# Mutations in a minibinder designed against a Leptospira PilZ domain-containing protein

The starting design was a helical minibinder of 92 residues that had no well-defined position on its target, a PilZ domain-containing protein from Leptospira. All structures and binding outcomes described here were computed, and none was measured.

Target sequence: MESERRLPRISPGDFSEFEVHLDLEGITLFGKLGNISEEGLCFLGEDDLLSDEIESQVLGSIVWAKGTKRLFFEGTVMWTQNSKIKNVIYHIAGIQFLEKINLTDSMLARSLEIK

Starting binder sequence: PTEAEKKSEEVEELIEKLKDKLSEDDVKKLEEVLKLLKEIAGIGDDAEAFSEKMPRAMALLKEVAPKLSFKQIGVFNGFALYLRRRHPRRNQ

Predicted complex (target, then binder):
Amino acid sequence: MESERRLPRISPGDFSEFEVHLDLEGITLFGKLGNISEEGLCFLGEDDLLSDEIESQVLGSIVWAKGTKRLFFEGTVMWTQNSKIKNVIYHIAGIQFLEKINLTDSMLARSLEIK
Amino acid sequence: PTEAEKKSEEVEELIEKLKDKLSEDDVKKLEEVLKLLKEIAGIGDDAEAFSEKMPRAMALLKEVAPKLSFKQIGVFNGFALYLRRRHPRRNQ
Repeated sequence: MESERRLPRISPGDFSEFEVHLDLEGITLFGKLGNISEEGLCFLGEDDLLSDEIESQVLGSIVWAKGTKRLFFEGTVMWTQNSKIKNVIYHIAGIQFLEKINLTDSMLARSLEIK
Repeated sequence: PTEAEKKSEEVEELIEKLKDKLSEDDVKKLEEVLKLLKEIAGIGDDAEAFSEKMPRAMALLKEVAPKLSFKQIGVFNGFALYLRRRHPRRNQ
């Protein structure tokens, strides 16, 4: 029997300087970055809208909250989960990038520390 | 009630709660977003009306979005996403 895959841990504070904007066929969803790797990210939304969007393709960007820098991506919603962490409910969506992306040095360093 | 009516009511309730927290101009923008979404709901699967009205609704929502929580934005987007799924796909 294949062992059940554990959902990745998120670290909401470690990426607080970033926002994630998802474009789902012209509708823009706003959220925070929960974790990131070269192959995907965890989107932290305030609602569970993406629970009906598993397998949907999204365009998106990771945006510096106080700047104009962006890291664009294209991906697929692979899974969603609602998790309660320190009495805060997070509506988490796992996005798999269609192609690996180049993380900034700061994103890479932070993603490695979450491990 | 229909799913469109349920979504519309959720947005209406949110706007009522926001009336004493936002400026009159911002409330007017959110009421216009709701009006546009209701118009889309009322036209069935008219793809031309969707492609005209939905971008206007989203632009207005974006103007107020900095003053809203992500959860509040999600109430509006929940209605918008429902309406999008009823309409034919757009490739323009």

Each round mutated the template, meaning the best design up to that point, and was judged against it. Mutated residues always belong to the binder.

## Round 1

Lysine 71 was changed to histidine and arginine 84 to lysine, both in helix 4 and without reliable target partners. The pair was predicted to be harmful. The binder's position remained uncertain, so contacts offered no explanation.

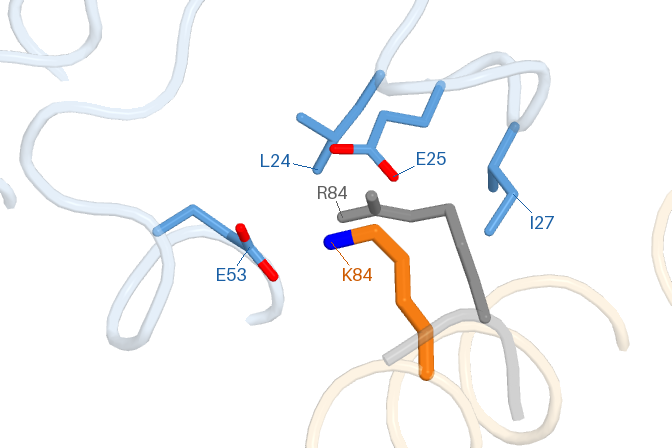
Arginine 84 to lysine, with the old side chain in gray, the new one in orange, and target Leu24, Glu25, Ile27 and Glu53 in blue. Throughout, dashed lines are the polar contacts of just the one model drawn; the text goes by what most predictions agree on, which may be fewer bonds.

## Round 2

Two helix 4 residues with no assignable contacts were mutated, asparagine 77 to alanine and arginine 84 to phenylalanine. Predicted affinity decreased. No dependable interface emerged to show why.

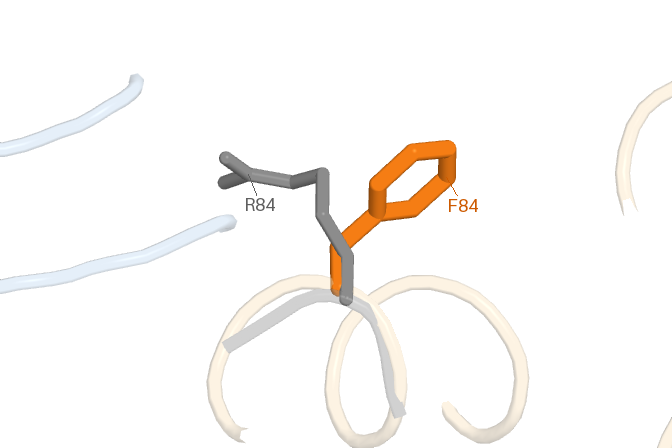
Arginine 84 to phenylalanine in superposed binders, with no target residue nearby.

## Round 3

Methionine 58 to serine, in helix 3, was combined with glycine 74 to arginine, in helix 4. Neither original residue had a defined partner. The variant was predicted to bind more weakly, and its placement stayed unresolved.

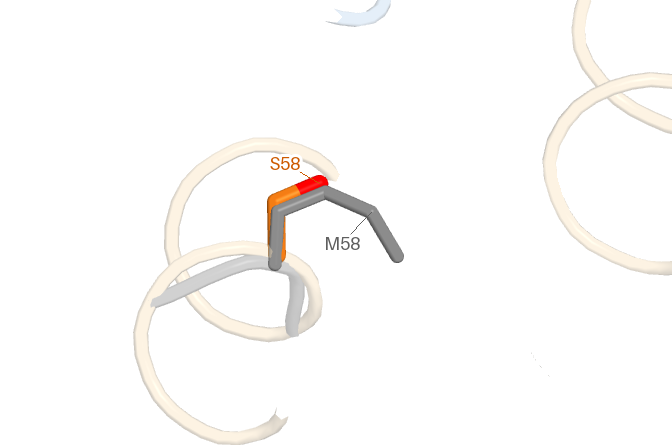
Methionine 58 to serine in superposed binders, with no target residue in range.

## Round 4

Aspartate 45, in a loop, was changed to glutamate and lysine 71 to glutamine; neither had established contacts. The mutations were predicted to be harmful, again without a trustworthy complex to interpret.

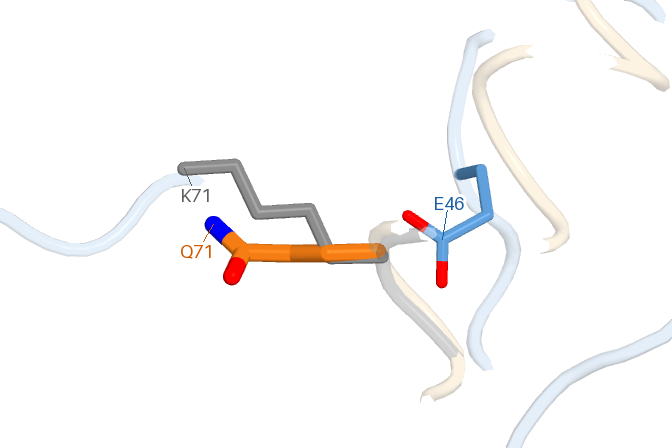
Lysine 71 to glutamine in superposed binders, beside target Glu46.

## Round 5

Arginine 85 in helix 4, also without a defined partner, was mutated to glutamate. Predicted affinity fell, and the starting design remained the template. The variant had no settled position, so the cost of reversing this charge could not be traced to a contact.

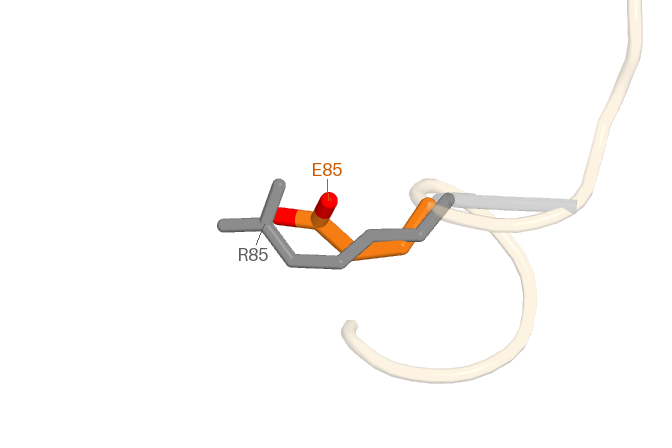
Arginine 85 to glutamate in superposed binders, with no target residue close by.

## Round 6

Lysine 17 in helix 1, with no assignable contacts, was mutated to glutamate. The modelled interface improved, and this variant became the template. The binder now had a defined position, with helices 3 and 4 against the target. Glu17 itself made no lasting target contact, so its effect was presumably indirect, perhaps through overall charge or interactions within the binder.

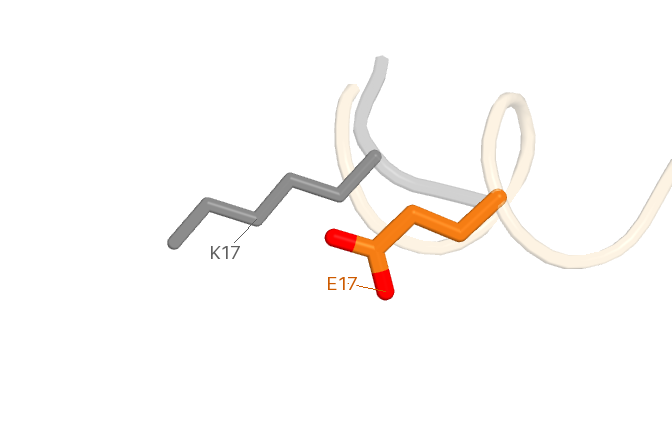
Lysine 17 to glutamate, with no target residue nearby.

## Round 7

Leucine 81 was changed to tyrosine and arginine 90 to glutamate. Leu81, in helix 4, had rested against target Ile27 and Leu49, while the loop residue Arg90 had no regular partner. Predicted affinity decreased sharply, and the binder lost its defined position. Tyrosine may have been too large and polar for this aliphatic patch, although the charge reversal could also have contributed.

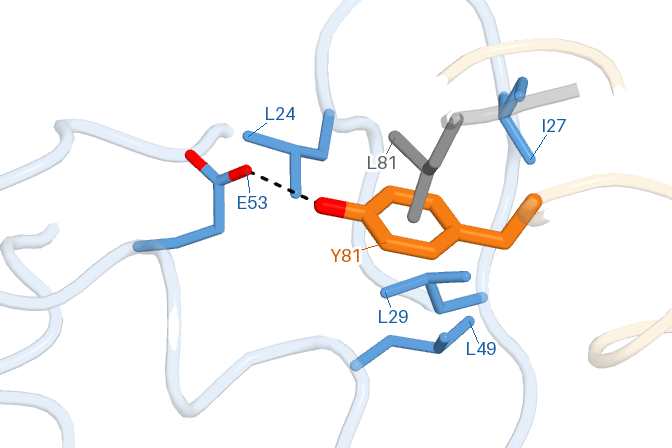
Leucine 81 to tyrosine, among target Leu24, Ile27, Leu29, Leu49 and Glu53.

## Round 8

Methionine 58 to serine was paired with arginine 90 to asparagine. Met58 had lain against target Ile27, whereas Arg90 had no persistent contact. The pair was predicted to be harmful, and the binder could no longer be placed reliably. Serine was probably too short to cover Ile27, but its effect was not isolated.

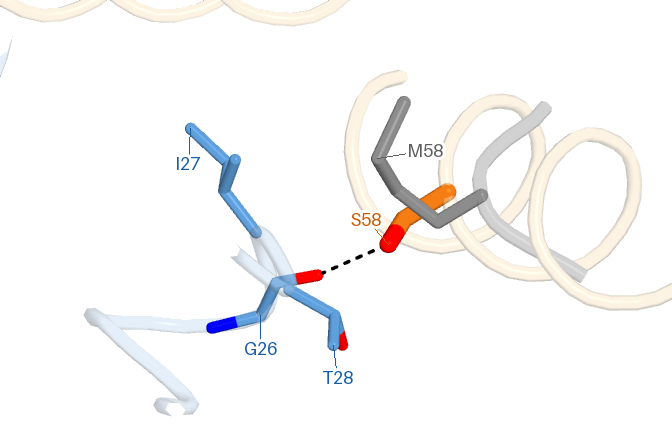
Methionine 58 to serine, beside target Gly26, Ile27 and Thr28.

## Round 9

Glycine 74, which had grazed target Asp47 and Leu49, was mutated to lysine. This variant was predicted to bind far more weakly, with no dependable placement. Although lysine might have complemented the nearby acidic loop, the helix likely lay too close to the target here for so long a side chain.

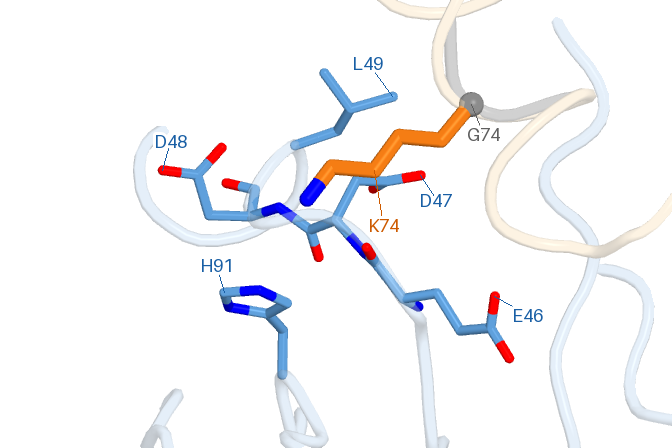
Glycine 74 to lysine in superposed binders, with target Glu46, Asp47, Asp48, Leu49 and His91.

## Round 10

Serine 51 in helix 3 was changed to asparagine, and leucine 68 in the following loop to isoleucine. Neither had consistently touched the target. Predicted affinity increased, and both mutations were carried forward. The new residues also lacked lasting target contacts, leaving the gain unexplained by the interface.

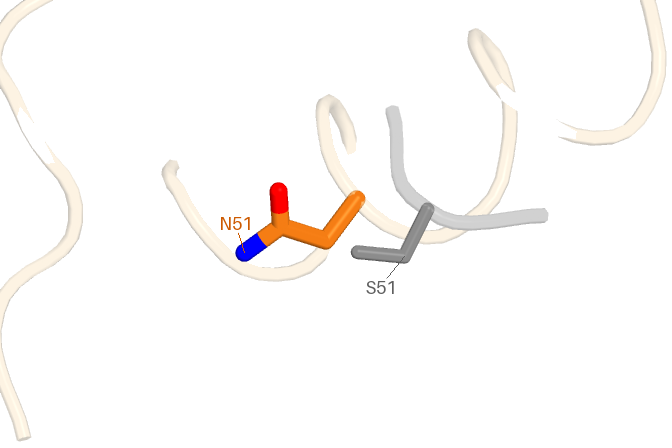
Serine 51 to asparagine, with no target residue in range.

## Round 11

Lysine 62 in helix 3, then without a regular target partner, was mutated to isoleucine. The modelled interface deteriorated. Ile62 reached target Thr28 and Phe30, and binder Met54 met target Ile27, but binder Asn77 lost its contact with Ile27. The new packing may have shifted the helices at the expense of a more useful interaction.

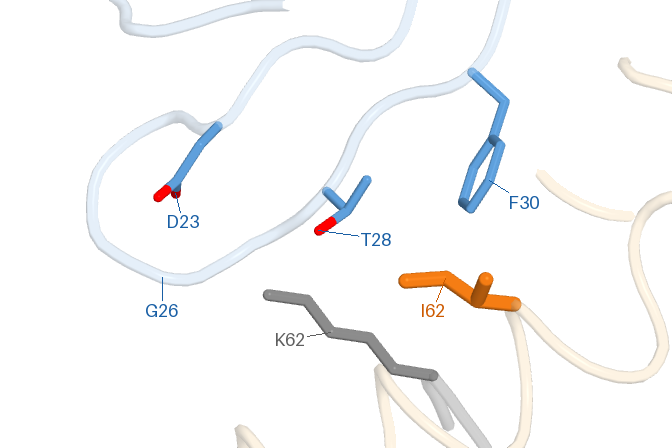
Lysine 62 to isoleucine, with target Asp23, Gly26, Thr28 and Phe30.

## Round 12

Phenylalanine 70 was changed to arginine and lysine 71 to tryptophan. Phe70, in helix 4, had covered target Glu19, Phe30, Gly31 and Glu46, and Lys71 had leaned on Glu46. The pair was predicted to be very harmful, leaving the binder's position uncertain. Loss of the aromatic ring against the target strands was a plausible cause, as was replacing a positive charge near Glu46 with a bulky indole.

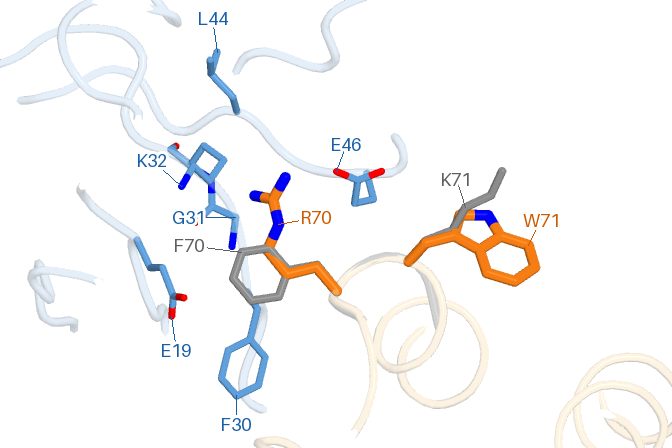
Phenylalanine 70 to arginine and lysine 71 to tryptophan in superposed binders, with target Glu19, Phe30, Gly31, Lys32, Leu44 and Glu46.

## Round 13

Alanine 80 to arginine was combined with arginine 85 to alanine. Ala80 had sat against target Ile27, and Arg85 had contacted target Asp52, forming a salt bridge. Predicted affinity dropped steeply, and no reliable complex remained. Moving the arginine along helix 4 probably both crowded a hydrophobic contact and removed an ion pair.

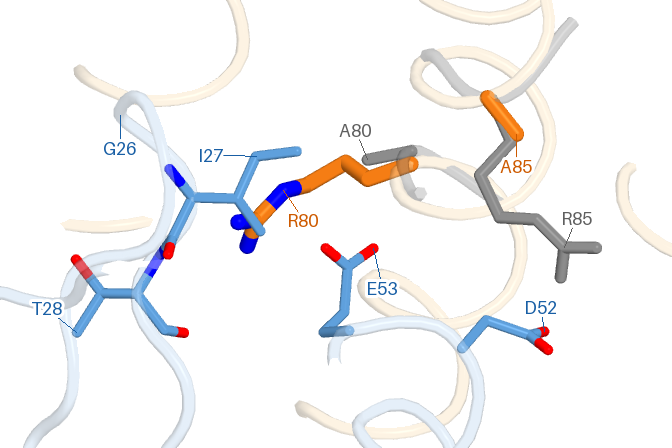
Alanine 80 to arginine and arginine 85 to alanine in superposed binders, with target Gly26, Ile27, Thr28, Asp52 and Glu53.

## Round 14

Glycine 74 was mutated to valine and arginine 89 to asparagine. Gly74 had brushed target Asp47 and Leu49, while Arg89, in a loop, had formed a salt bridge with target Glu25. The modelled interface deteriorated greatly and lost its definition. Branched valine may have fitted poorly in the narrow gap, though the missing charge could equally have mattered.

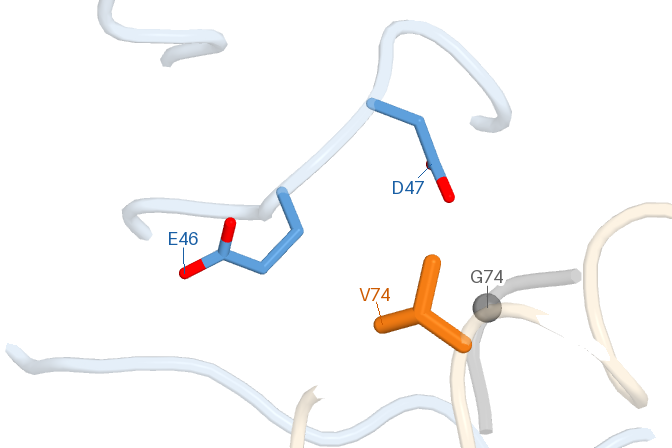
Glycine 74 to valine, beside target Glu46 and Asp47.

## Round 15

Arginine 85 was changed to isoleucine and arginine 89 to asparagine. The arginines had formed salt bridges with target Asp52 and Glu25, respectively. The variant was predicted to bind much more weakly and had no settled position. Both replacements were uncharged, suggesting that at least one bridge had helped orient the binder.

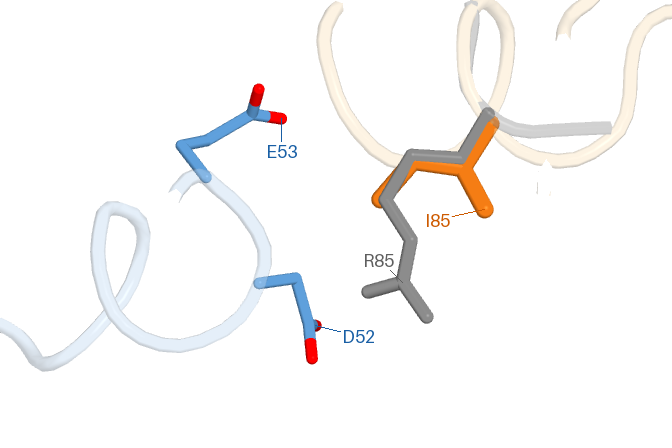
Arginine 85 to isoleucine in superposed binders, with target Asp52 and Glu53.

## Round 16

Methionine 58 to glutamine was paired with glycine 74 to alanine. Met58 had contacted target Ile27, and Gly74 had skimmed target Asp47 and Leu49. The variant was predicted to bind more tightly and became the template.

Gln58 kept the Ile27 contact and added a hydrogen bond to the backbone of target Thr28, a residue that binder Lys62 now also touched. Ala74 lightly met target Glu46 and Asp47. Glutamine likely supplied methionine's reach plus an amide suited to exposed strand backbone, while alanine was apparently small enough to fit. Their contributions were not separated.

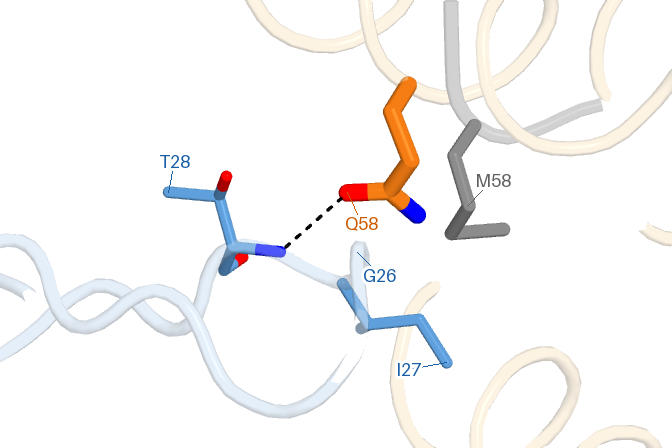
Methionine 58 to glutamine, beside target Gly26, Ile27 and Thr28.

## Round 17

Lysine 6 in helix 1 was changed to isoleucine and phenylalanine 70 to glycine. Lys6 had no regular partner, whereas Phe70 had spread across target Glu19, Phe30, Gly31 and Lys32. Predicted affinity decreased greatly. Gly70 only grazed target Glu46, and Ile6 made no lasting contact. As in round 12, removal of the ring was a likely cause.

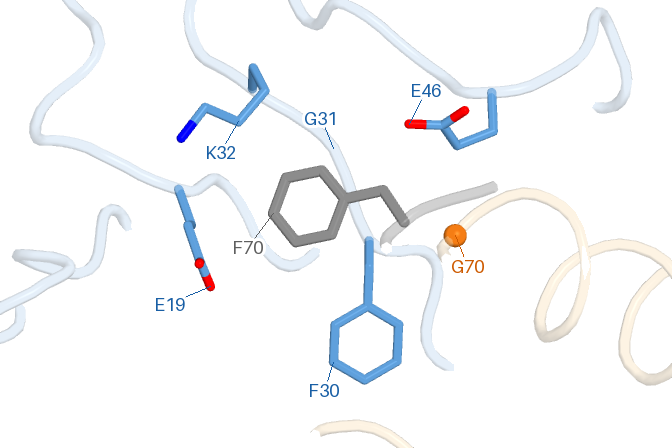
Phenylalanine 70 to glycine, with target Glu19, Phe30, Gly31, Lys32 and Glu46.

## Round 18

Proline 55 in helix 3 was mutated to serine, and glycine 78 in helix 4 to alanine. Pro55 had no persistent target contact, and Gly78 had brushed target Leu49. The pair was predicted to be helpful and was kept.

Contacts at both positions were unchanged, but binder Leu81 reached target Leu24, and binder Arg89 regained its salt bridge with target Glu25. Proline and glycine tend to destabilize helices, so replacing them may have steadied the binding face.

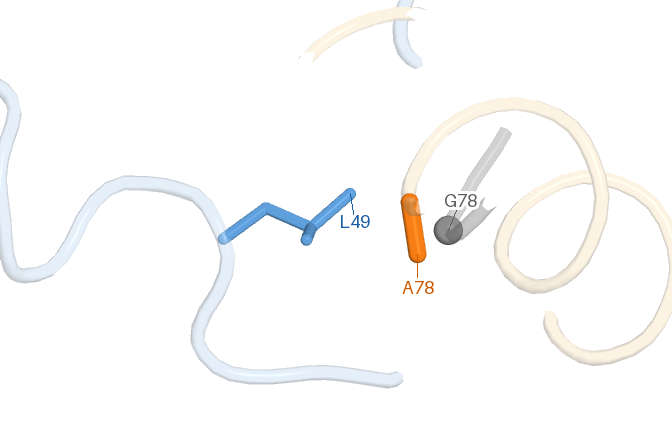
Glycine 78 to alanine, beside target Leu49.

## The final design

The round 18 variant was the best overall and was predicted to bind far more tightly than the starting design, through a well-defined interface. It carried Glu17, Asn51, Ser55, Gln58, Ile68, Ala74 and Ala78.

Final binder sequence: PTEAEKKSEEVEELIEELKDKLSEDDVKKLEEVLKLLKEIAGIGDDAEAFNEKMSRAQALLKEVAPKISFKQIAVFNAFALYLRRRHPRRNQ

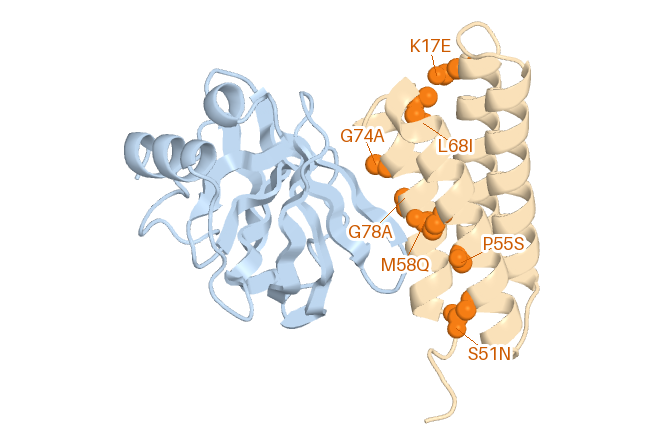
The final complex, with the target in pale blue, the binder in pale orange, and side chains that differ from the start as orange spheres.

## What the target wants from a binder

The predictions favored hydrophobic cover for the target strands around Ile27 and Phe30. Binder Met54, Ala80 and Leu81 gathered around Ile27, with Leu81 extending to target Leu24 and Leu49, while binder Ala65, Phe70 and Ile73 met Phe30. The results were consistent with an aromatic ring at binder position 70, a small side chain at 80 and an aliphatic one at 81, although each was changed only alongside another mutation.

Polar groups completed the modelled interface. Binder Gln58 and Asn77 formed hydrogen bonds with the backbone of target Thr28, and binder Lys62 also bonded to that residue. Basic side chains faced the acidic target loops: binder Lys71 lay against Glu46, binder Arg84 and Arg89 paired with Glu25, and binder Arg85 finally paired with Glu53. The favored design also had alanine at positions 74 and 78, where helix 4 skimmed the target.

The predictions argued against long or branched side chains at binder position 74, serine at 58, isoleucine at 62, loss of the ring at 70, and removal of the arginines facing the acidic loops.